Client: The target is a nucleotidyltransferase family protein from a Lentisphaerota bacterium.

Target sequence: MKDKQQILSLFESNGGLLRRLGVMRIGLFGSVARGDATRDSDVDVLVEFTRAGHTFDNFNRLCDFLEANIGMNYDLITPQSLKPRVRQKVANEVQYAAFAG

Starting minibinder sequence: MSEREELREKIDILARKLRIFERFAQEMIAEAEAAGDPEEIEEVVEDFPERAAKIREQREAVEERLRR

In silico complex, binder last:
Amino acid sequence: MKDKQQILSLFESNGGLLRRLGVMRIGLFGSVARGDATRDSDVDVLVEFTRAGHTFDNFNRLCDFLEANIGMNYDLITPQSLKPRVRQKVANEVQYAAFAG
Amino acid sequence: MSEREELREKIDILARKLRIFERFAQEMIAEAEAAGDPEEIEEVVEDFPERAAKIREQREAVEERLRR
């Protein structure tokens, strides 16, 4: 389950659900996005919520979705949690699911 | 996958979920402070401990099963 395309396709196939959870954009970065993930690598997920969707309930439900569908080692990060330099590096690397487009 | 391996994975998932929720709560508080919204700060402070306690309880239950 560390395949970038499989995970992005999962997000794309569940676009209606993700939009109902307030997800504006969701993407992958880090080793999975680069193609050099190992069995021990985390799946680094970048999520942007709408303002109205930025709630604990929605965040919890998104975590449940990720656990059920990609399992294991993921980290779920918002752009606001990143320092500006790190945010720019992630923005240059991130590959977003196309469910919003 | 053995039962013990499944339990270890569940513990790791729950520990990560707790860390992720702690980070998210800090973000919500910071945004509410910047917006001057003390009511939203109060909601996060009241809601987060209950959610975190539920996750810790789930993790402790799995840890107890693994110790058998």

Consultant: All structures and binding effects here come from computation rather than measurement.

Client: What happens if the binder takes Glu9 to Val, Phe24 to Ser and Asp47 to Val?

Consultant: That candidate is predicted to diminish binding. In the starting design, Phe24 on the first helix nestles among the target's Phe49, His54, Thr55, Phe56, Phe59 and Thr78. Glu9 grazes target Met72, and Asp47, on the second helix, meets target Phe56. The candidate cannot be placed reliably, so its contacts are unknown. Serine probably leaves that aromatic patch unfilled, though the substitutions cannot be judged separately.

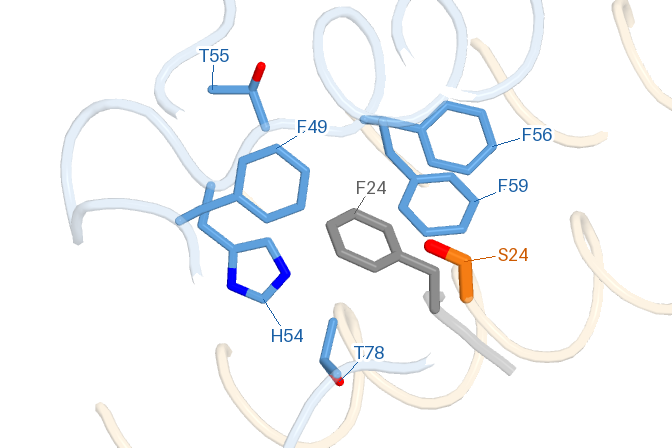
Binder Phe24 to Ser near target Phe49, Phe56 and Phe59, with the old side chain gray, the new one orange and target residues blue. The close-ups each come from a single predicted structure, whose polar contacts are dashed; the description keeps to bonds found in a majority of the models.

Client: How about Glu9 to Ile with Arg16 to Ala?

Consultant: Predicted binding diminishes relative to the starting design, which remains the current lead. Binder Arg16 forms a salt bridge with target Asp42 and lies against target Tyr74, while Glu9 is peripheral. No dependable pose emerges, but alanine lacks arginine's charge and reach, a plausible cause.

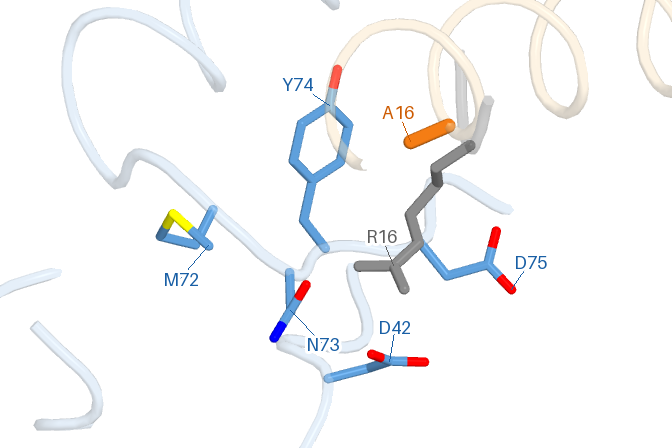
Binder Arg16 to Ala, overlaid on the earlier design's pose, near target Asp42 and Tyr74.

Client: And Phe21 to Gln with Arg51 to Leu?

Consultant: Modelled binding is essentially unchanged, so the current lead stays. Like the phenylalanine, Gln21 touches target Phe59 and Asn60, and its amide adds a hydrogen bond to Asn60. Leu51 gives up the salt bridge to target Asp57, but still meets target Phe56 and now reaches Asn60. Elsewhere, binder Phe24 loses target Phe49, and binder Ala25 loses target Phe56. The gains and losses may cancel.

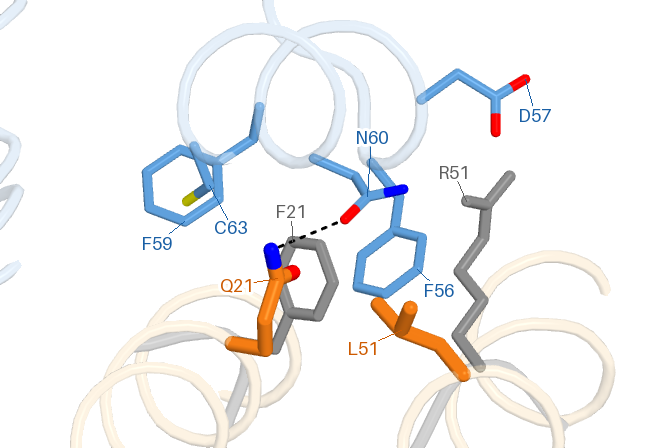
Binder Phe21 to Gln and Arg51 to Leu beside target Phe56, Asp57, Phe59 and Asn60.

Client: What do Ile13 to His and Phe48 to Val do?

Consultant: They are predicted to boost binding greatly, and both enter the current lead. Ile13 touches only target Met72, whereas His13 also lies against target Glu67 and Tyr74 and hydrogen bonds to the Met72 backbone. Val48 keeps its predecessor's contact with target Phe56. Binder Glu31 gains packing against target His54, while binder Phe24 loses target Thr78. A ring that both packs and hydrogen bonds seems suited to this partly polar spot, although the valine may contribute too.

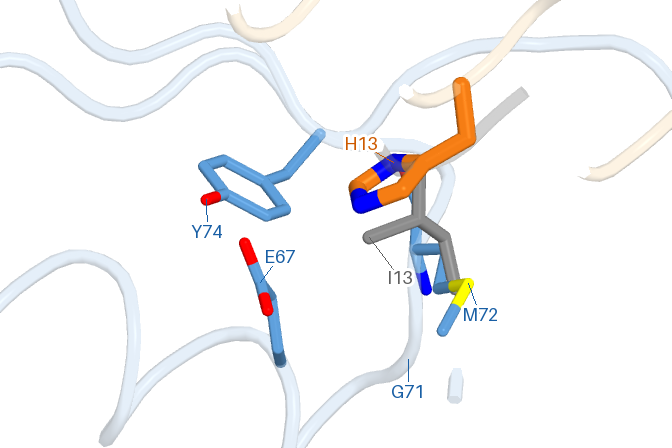
Binder Ile13 to His among target Glu67, Met72 and Tyr74.

Client: What about Glu27 to Pro and Asp47 to Asn?

Consultant: This pair is predicted to diminish binding sharply. In the current lead, Glu27 hydrogen bonds to target Thr78 and the backbone of target Ser81, and Asp47 rests on target Phe56. The candidate's placement is uncertain. Proline cannot supply those bonds and may also distort the first helix.

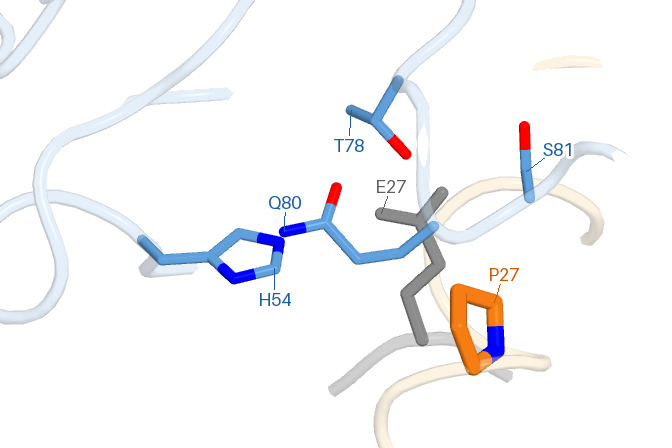
Binder Glu27 to Pro near target Thr78, Gln80 and Ser81.

Client: Suppose the substitutions are His13 to Lys, Phe24 to Met and Glu27 to Tyr.

Consultant: Expected binding diminishes greatly. There is no trustworthy pose to inspect, but the candidate replaces the ring beside target Met72, the ring in the target's aromatic patch and the carboxylate bonded to target Thr78. Any of these could matter.

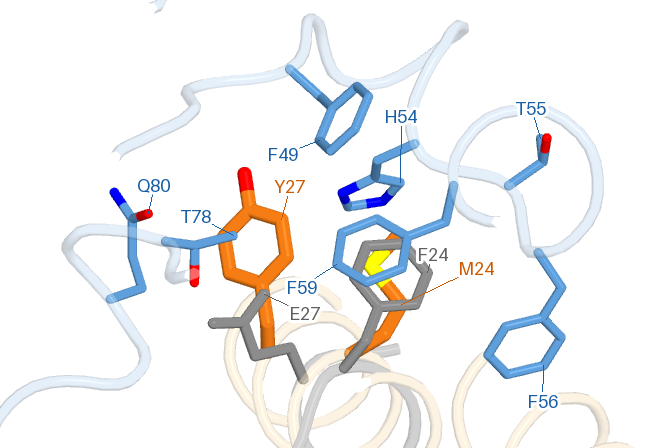
Binder Phe24 to Met and Glu27 to Tyr with target Phe49, His54, Phe56, Phe59 and Thr78.

Client: How does Met28 to Leu with Glu31 to Gly fare?

Consultant: It is predicted to diminish binding. Met28 spans the target's His54, Thr55 and Phe56, while the branched leucine misses Thr55. Glu31 touches and hydrogen bonds to His54, whereas glycine makes no lasting contact and may loosen the helix. Binder Lys10 gains target Met72, but binder Arg23 loses target Ser81. Thinner coverage of the target's His54 loop is a likely explanation.

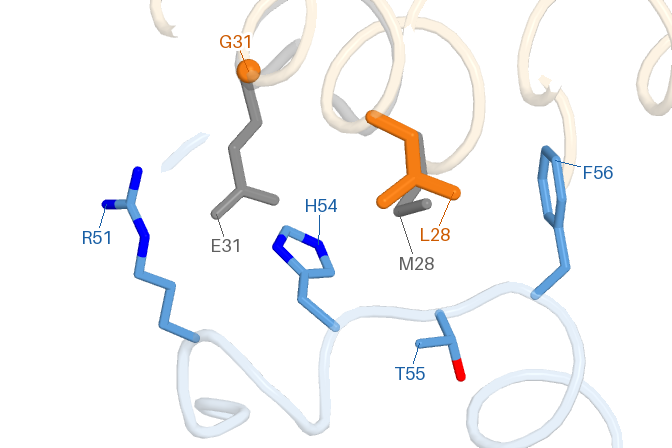
Binder Met28 to Leu and Glu31 to Gly beside target Arg51, His54, Thr55 and Phe56.

Client: And Glu22 to Ala with Glu27 to Asp?

Consultant: Predicted binding gets a boost, making this candidate the current lead. Position 22 has no stable target contact before or after. Asp27 keeps the hydrogen bond to target Thr78 and still touches target Ser81, but loses the packing on Thr78 and the bond to Ser81's backbone. These contacts do not explain the gain. Alanine may steady the helix, or the shorter acid may be easier to hold in place.

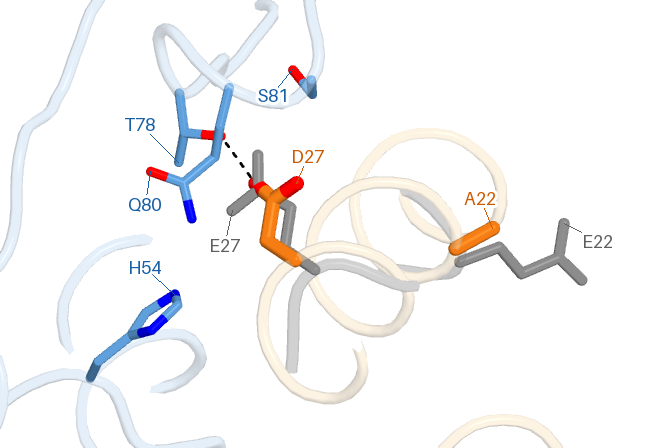
Binder Glu27 to Asp and Glu22 to Ala, shown with target His54, Thr78, Gln80 and Ser81.

Client: What comes of Lys17 to Tyr and Val48 to Met?

Consultant: Together they are predicted to diminish binding severely. The current lead pairs Lys17 with target Glu67 in a salt bridge and sets Val48 against target Phe56. The new contacts cannot be established. Losing the positive charge is a reasonable suspect, while bulk at 48 is less convincing, since the starting design accommodates phenylalanine there.

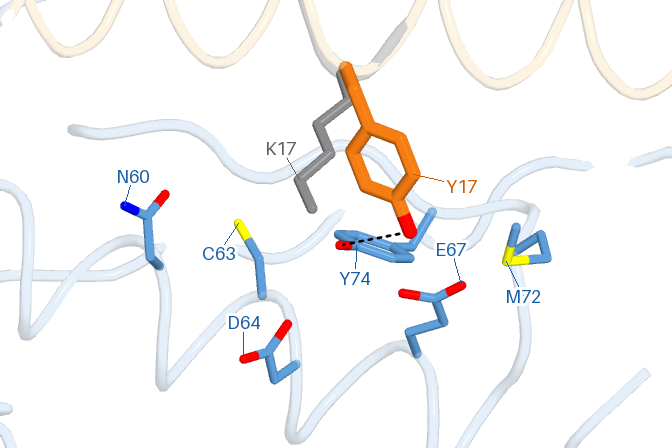
Binder Lys17 to Tyr near target Asn60, Cys63, Asp64 and Glu67.

Client: What about Phe21 to Leu, Glu50 to Arg and Arg51 to Leu?

Consultant: Computed binding is greatly diminished. Leu21 preserves the contacts with target Phe56 and Phe59, and position 50 stays out of the interface. Leu51 retains Phe56 but forfeits the salt bridge to target Asp57. Binder Met28 and Glu31 lose packing on target Thr55 and His54, respectively, though binder Lys17 gains target Cys63. The missing bridge may contribute, but the earlier candidate with Leu51 holds level, so it is unlikely to be the whole story.

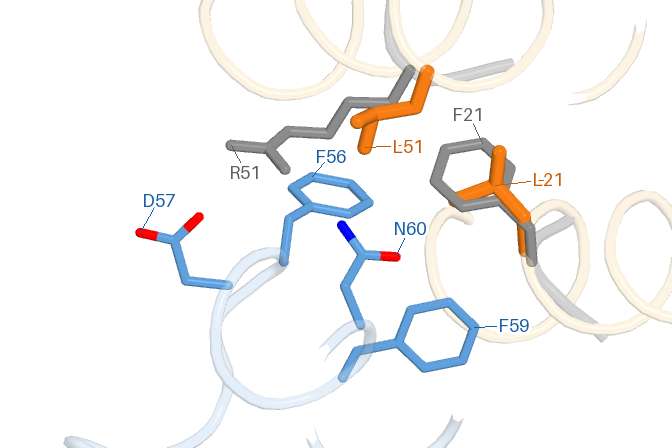
Binder Phe21 to Leu and Arg51 to Leu beside target Phe56, Asp57 and Phe59.

Client: How do Lys17 to Tyr, Arg23 to Tyr and Arg51 to Lys turn out?

Consultant: They are predicted to diminish binding steeply. The original residues form salt bridges with the target's Glu67, Asp75 and Asp57, respectively. The candidate has no clear docking position, but neutral tyrosines presumably suit these acids poorly, and lysine keeps arginine's charge with less reach.

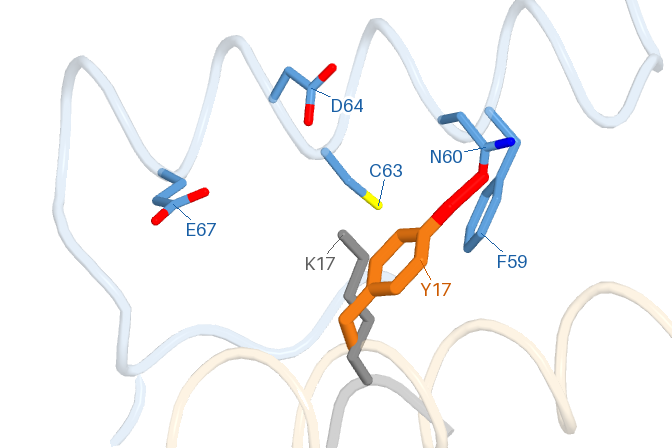
Binder Lys17 to Tyr with target Phe59, Cys63, Asp64 and Glu67.

Client: And Arg23 to Leu with Asp27 to Gln?

Consultant: Modelled binding diminishes by a wide margin. Leu23 loses the salt bridge to target Asp75 and only brushes target Ser81. Gln27 actually widens its contacts, lying against the target's His54, Thr78 and Gln80 and hydrogen bonding to Thr78 and Gln80. Those additions apparently cannot make up for the lost charge pair.

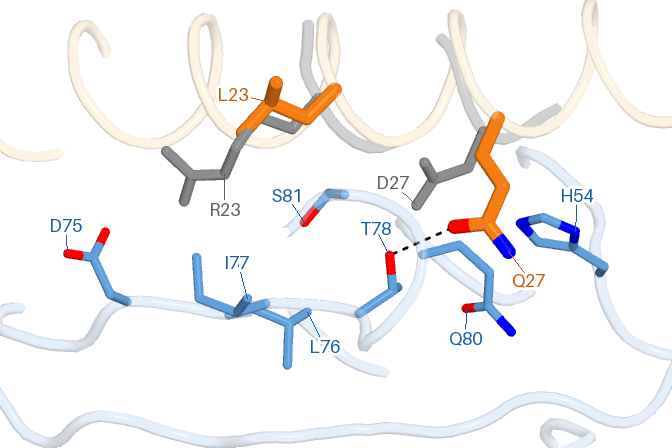
Binder Asp27 to Gln and Arg23 to Leu near target His54, Asp75, Thr78, Gln80 and Ser81.

Client: What happens with Arg23 to Lys and Ala25 to Gly?

Consultant: That combination is predicted to diminish binding heavily. Although still positive, Lys23 makes no bridge to target Asp75 and scarcely meets target Ser81. Gly25 nearly loses alanine's contact with target Phe56, and binder Ile20 loses target Tyr74. Position 23 may need arginine's long, forked side chain, though glycine could also destabilize the helix.

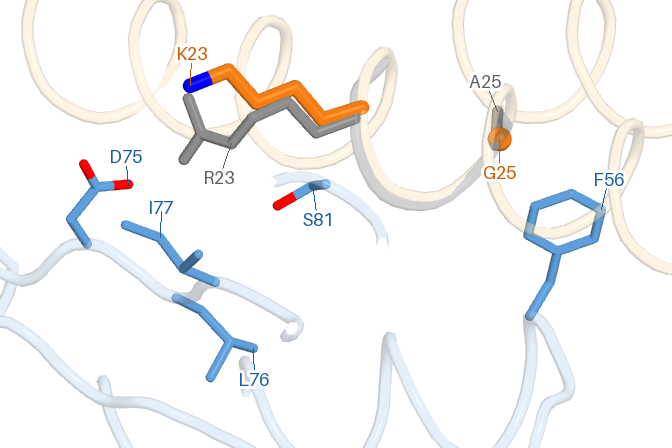
Binder Arg23 to Lys and Ala25 to Gly with target Phe56, Asp75 and Ser81.

Client: Suppose the binder takes Lys10 to Glu, Glu31 to Gly and Arg51 to Leu.

Consultant: The prediction is for greatly diminished binding. In the current lead, Lys10 has no persistent target partner, while Glu31 hydrogen bonds to target His54 and forms a salt bridge with the target's own Arg51. The binder's Arg51 pairs with target Asp57. No reliable pose is available, but neither glycine nor leucine could maintain those polar links.

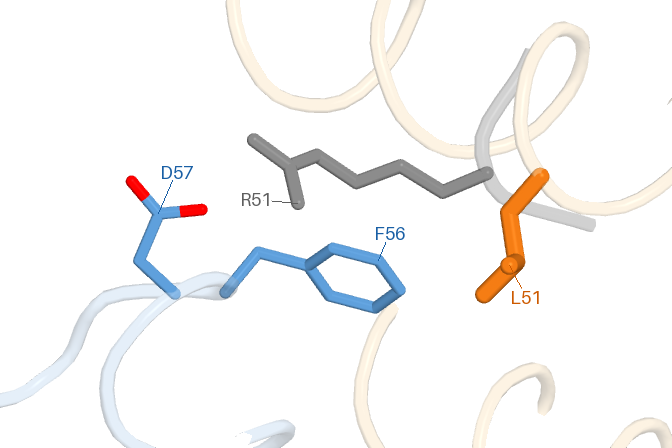
Binder Arg51 to Leu beside target Phe56 and Asp57.

Client: How about Phe24 to Gln with Glu31 to Asp?

Consultant: These are predicted to diminish binding strongly. Gln24 hydrogen bonds to target His54, but of the ring's broad packing only target Phe59 remains. The shorter Asp31 hardly reaches target Arg51 and His54. Both changes may hurt, and the result fits the aromatic patch preferring a large nonpolar ring.

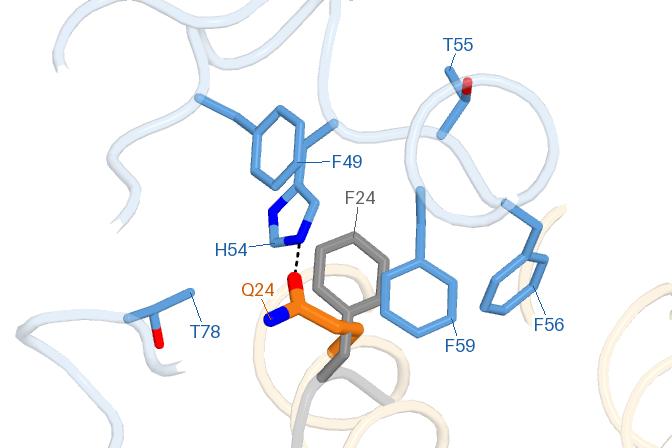
Binder Phe24 to Gln among target Phe49, His54, Phe56 and Phe59.

Client: What do Lys17 to Arg, Asp47 to Ser and Ala52 to Met do?

Consultant: They are predicted to boost binding, and all pass into the current lead. Where Lys17 bridges only to target Glu67, Arg17 pairs with target Asp64 as well, hydrogen bonds to the backbone of target Asn60 and touches target Cys63. Ser47 largely withdraws from target Phe56, and position 52 remains outside the interface. Binder Arg23 gains a bond to the backbone of target Leu76 and contact with target Ile77. Binder Phe24 regains target Thr78, while binder Phe21 loses target Phe59. Arginine's ability to engage several partners is an attractive explanation, but its effect is not isolated.

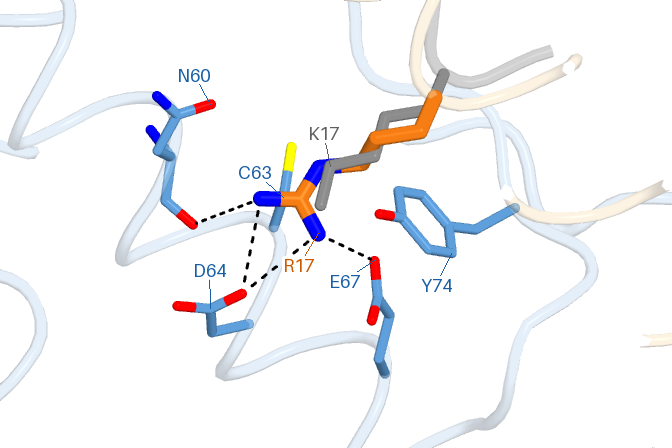
Binder Lys17 to Arg near target Asn60, Cys63, Asp64 and Glu67.

Client: And Asp27 to Glu with Arg51 to Leu?

Consultant: Predicted binding diminishes sharply, so neither is kept. Asp27 now hydrogen bonds to target His54 and Thr78. Glu27 touches both, plus target Gln80, but bonds only to Thr78. Leu51 stays on target Phe56 without the bridge to target Asp57. Each residue is tolerated in an earlier design, so the cost may depend on their combination or surroundings.

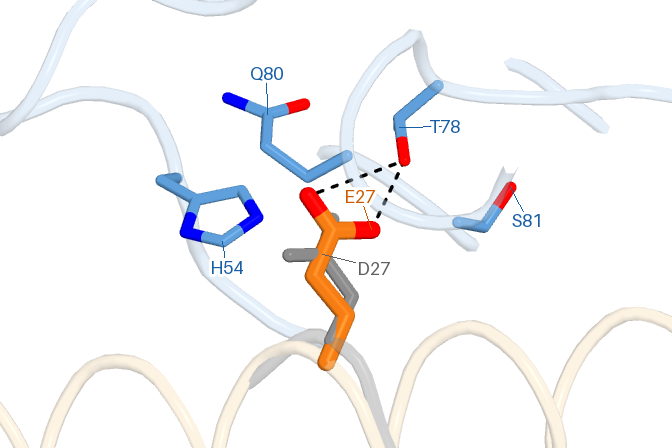
Binder Asp27 to Glu beside target His54, Thr78 and Gln80.

Client: Which design comes out best overall?

Consultant: The current lead, whose predicted binding is far stronger than the starting design's, with a confidently modelled interface. It carries Ile13 to His, Lys17 to Arg, Glu22 to Ala, Glu27 to Asp, Asp47 to Ser, Phe48 to Val and Ala52 to Met.

Final sequence: MSEREELREKIDHLARRLRIFARFAQDMIAEAEAAGDPEEIEEVVESVPERMAKIREQREAVEERLRR

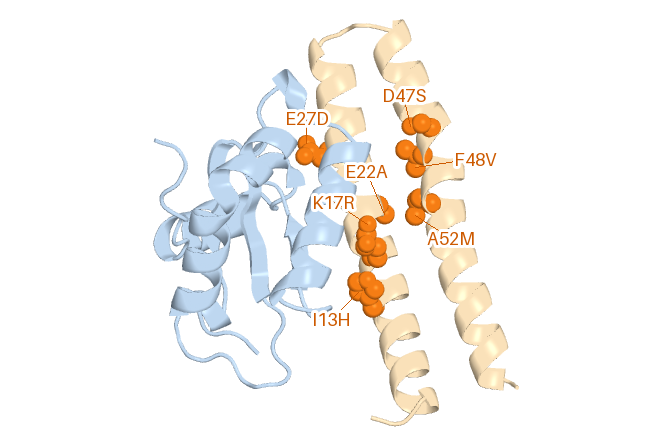
The whole final complex, with the target pale blue, the binder pale orange and side chains that differ from the start as orange spheres.

Client: So what does this target want from a binder?

Consultant: The predictions favor a nonpolar center, with binder Phe24 in the aromatic patch and binder Ile20 against target Phe59, Tyr74 and Leu76. The binder's Phe21, Ala25, Met28, Val44 and Val48 surround target Phe56.

Around that center, they favor arginines facing acids: binder Arg16 with target Asp42, Arg17 with target Asp64 and Glu67, Arg23 with target Asp75 and, less certainly, Arg51 with target Asp57. They also favor histidine at 13 near target Glu67 and Met72, a short acid at 27 for target His54 and Thr78, and glutamate at 31 to reach His54.

They disfavor removing the ring at 24, dropping the positive charge at 16 or 17, replacing Arg23 even with lysine, and putting proline or glycine in the first helix. Because the substitutions come in groups, each of these preferences remains an inference.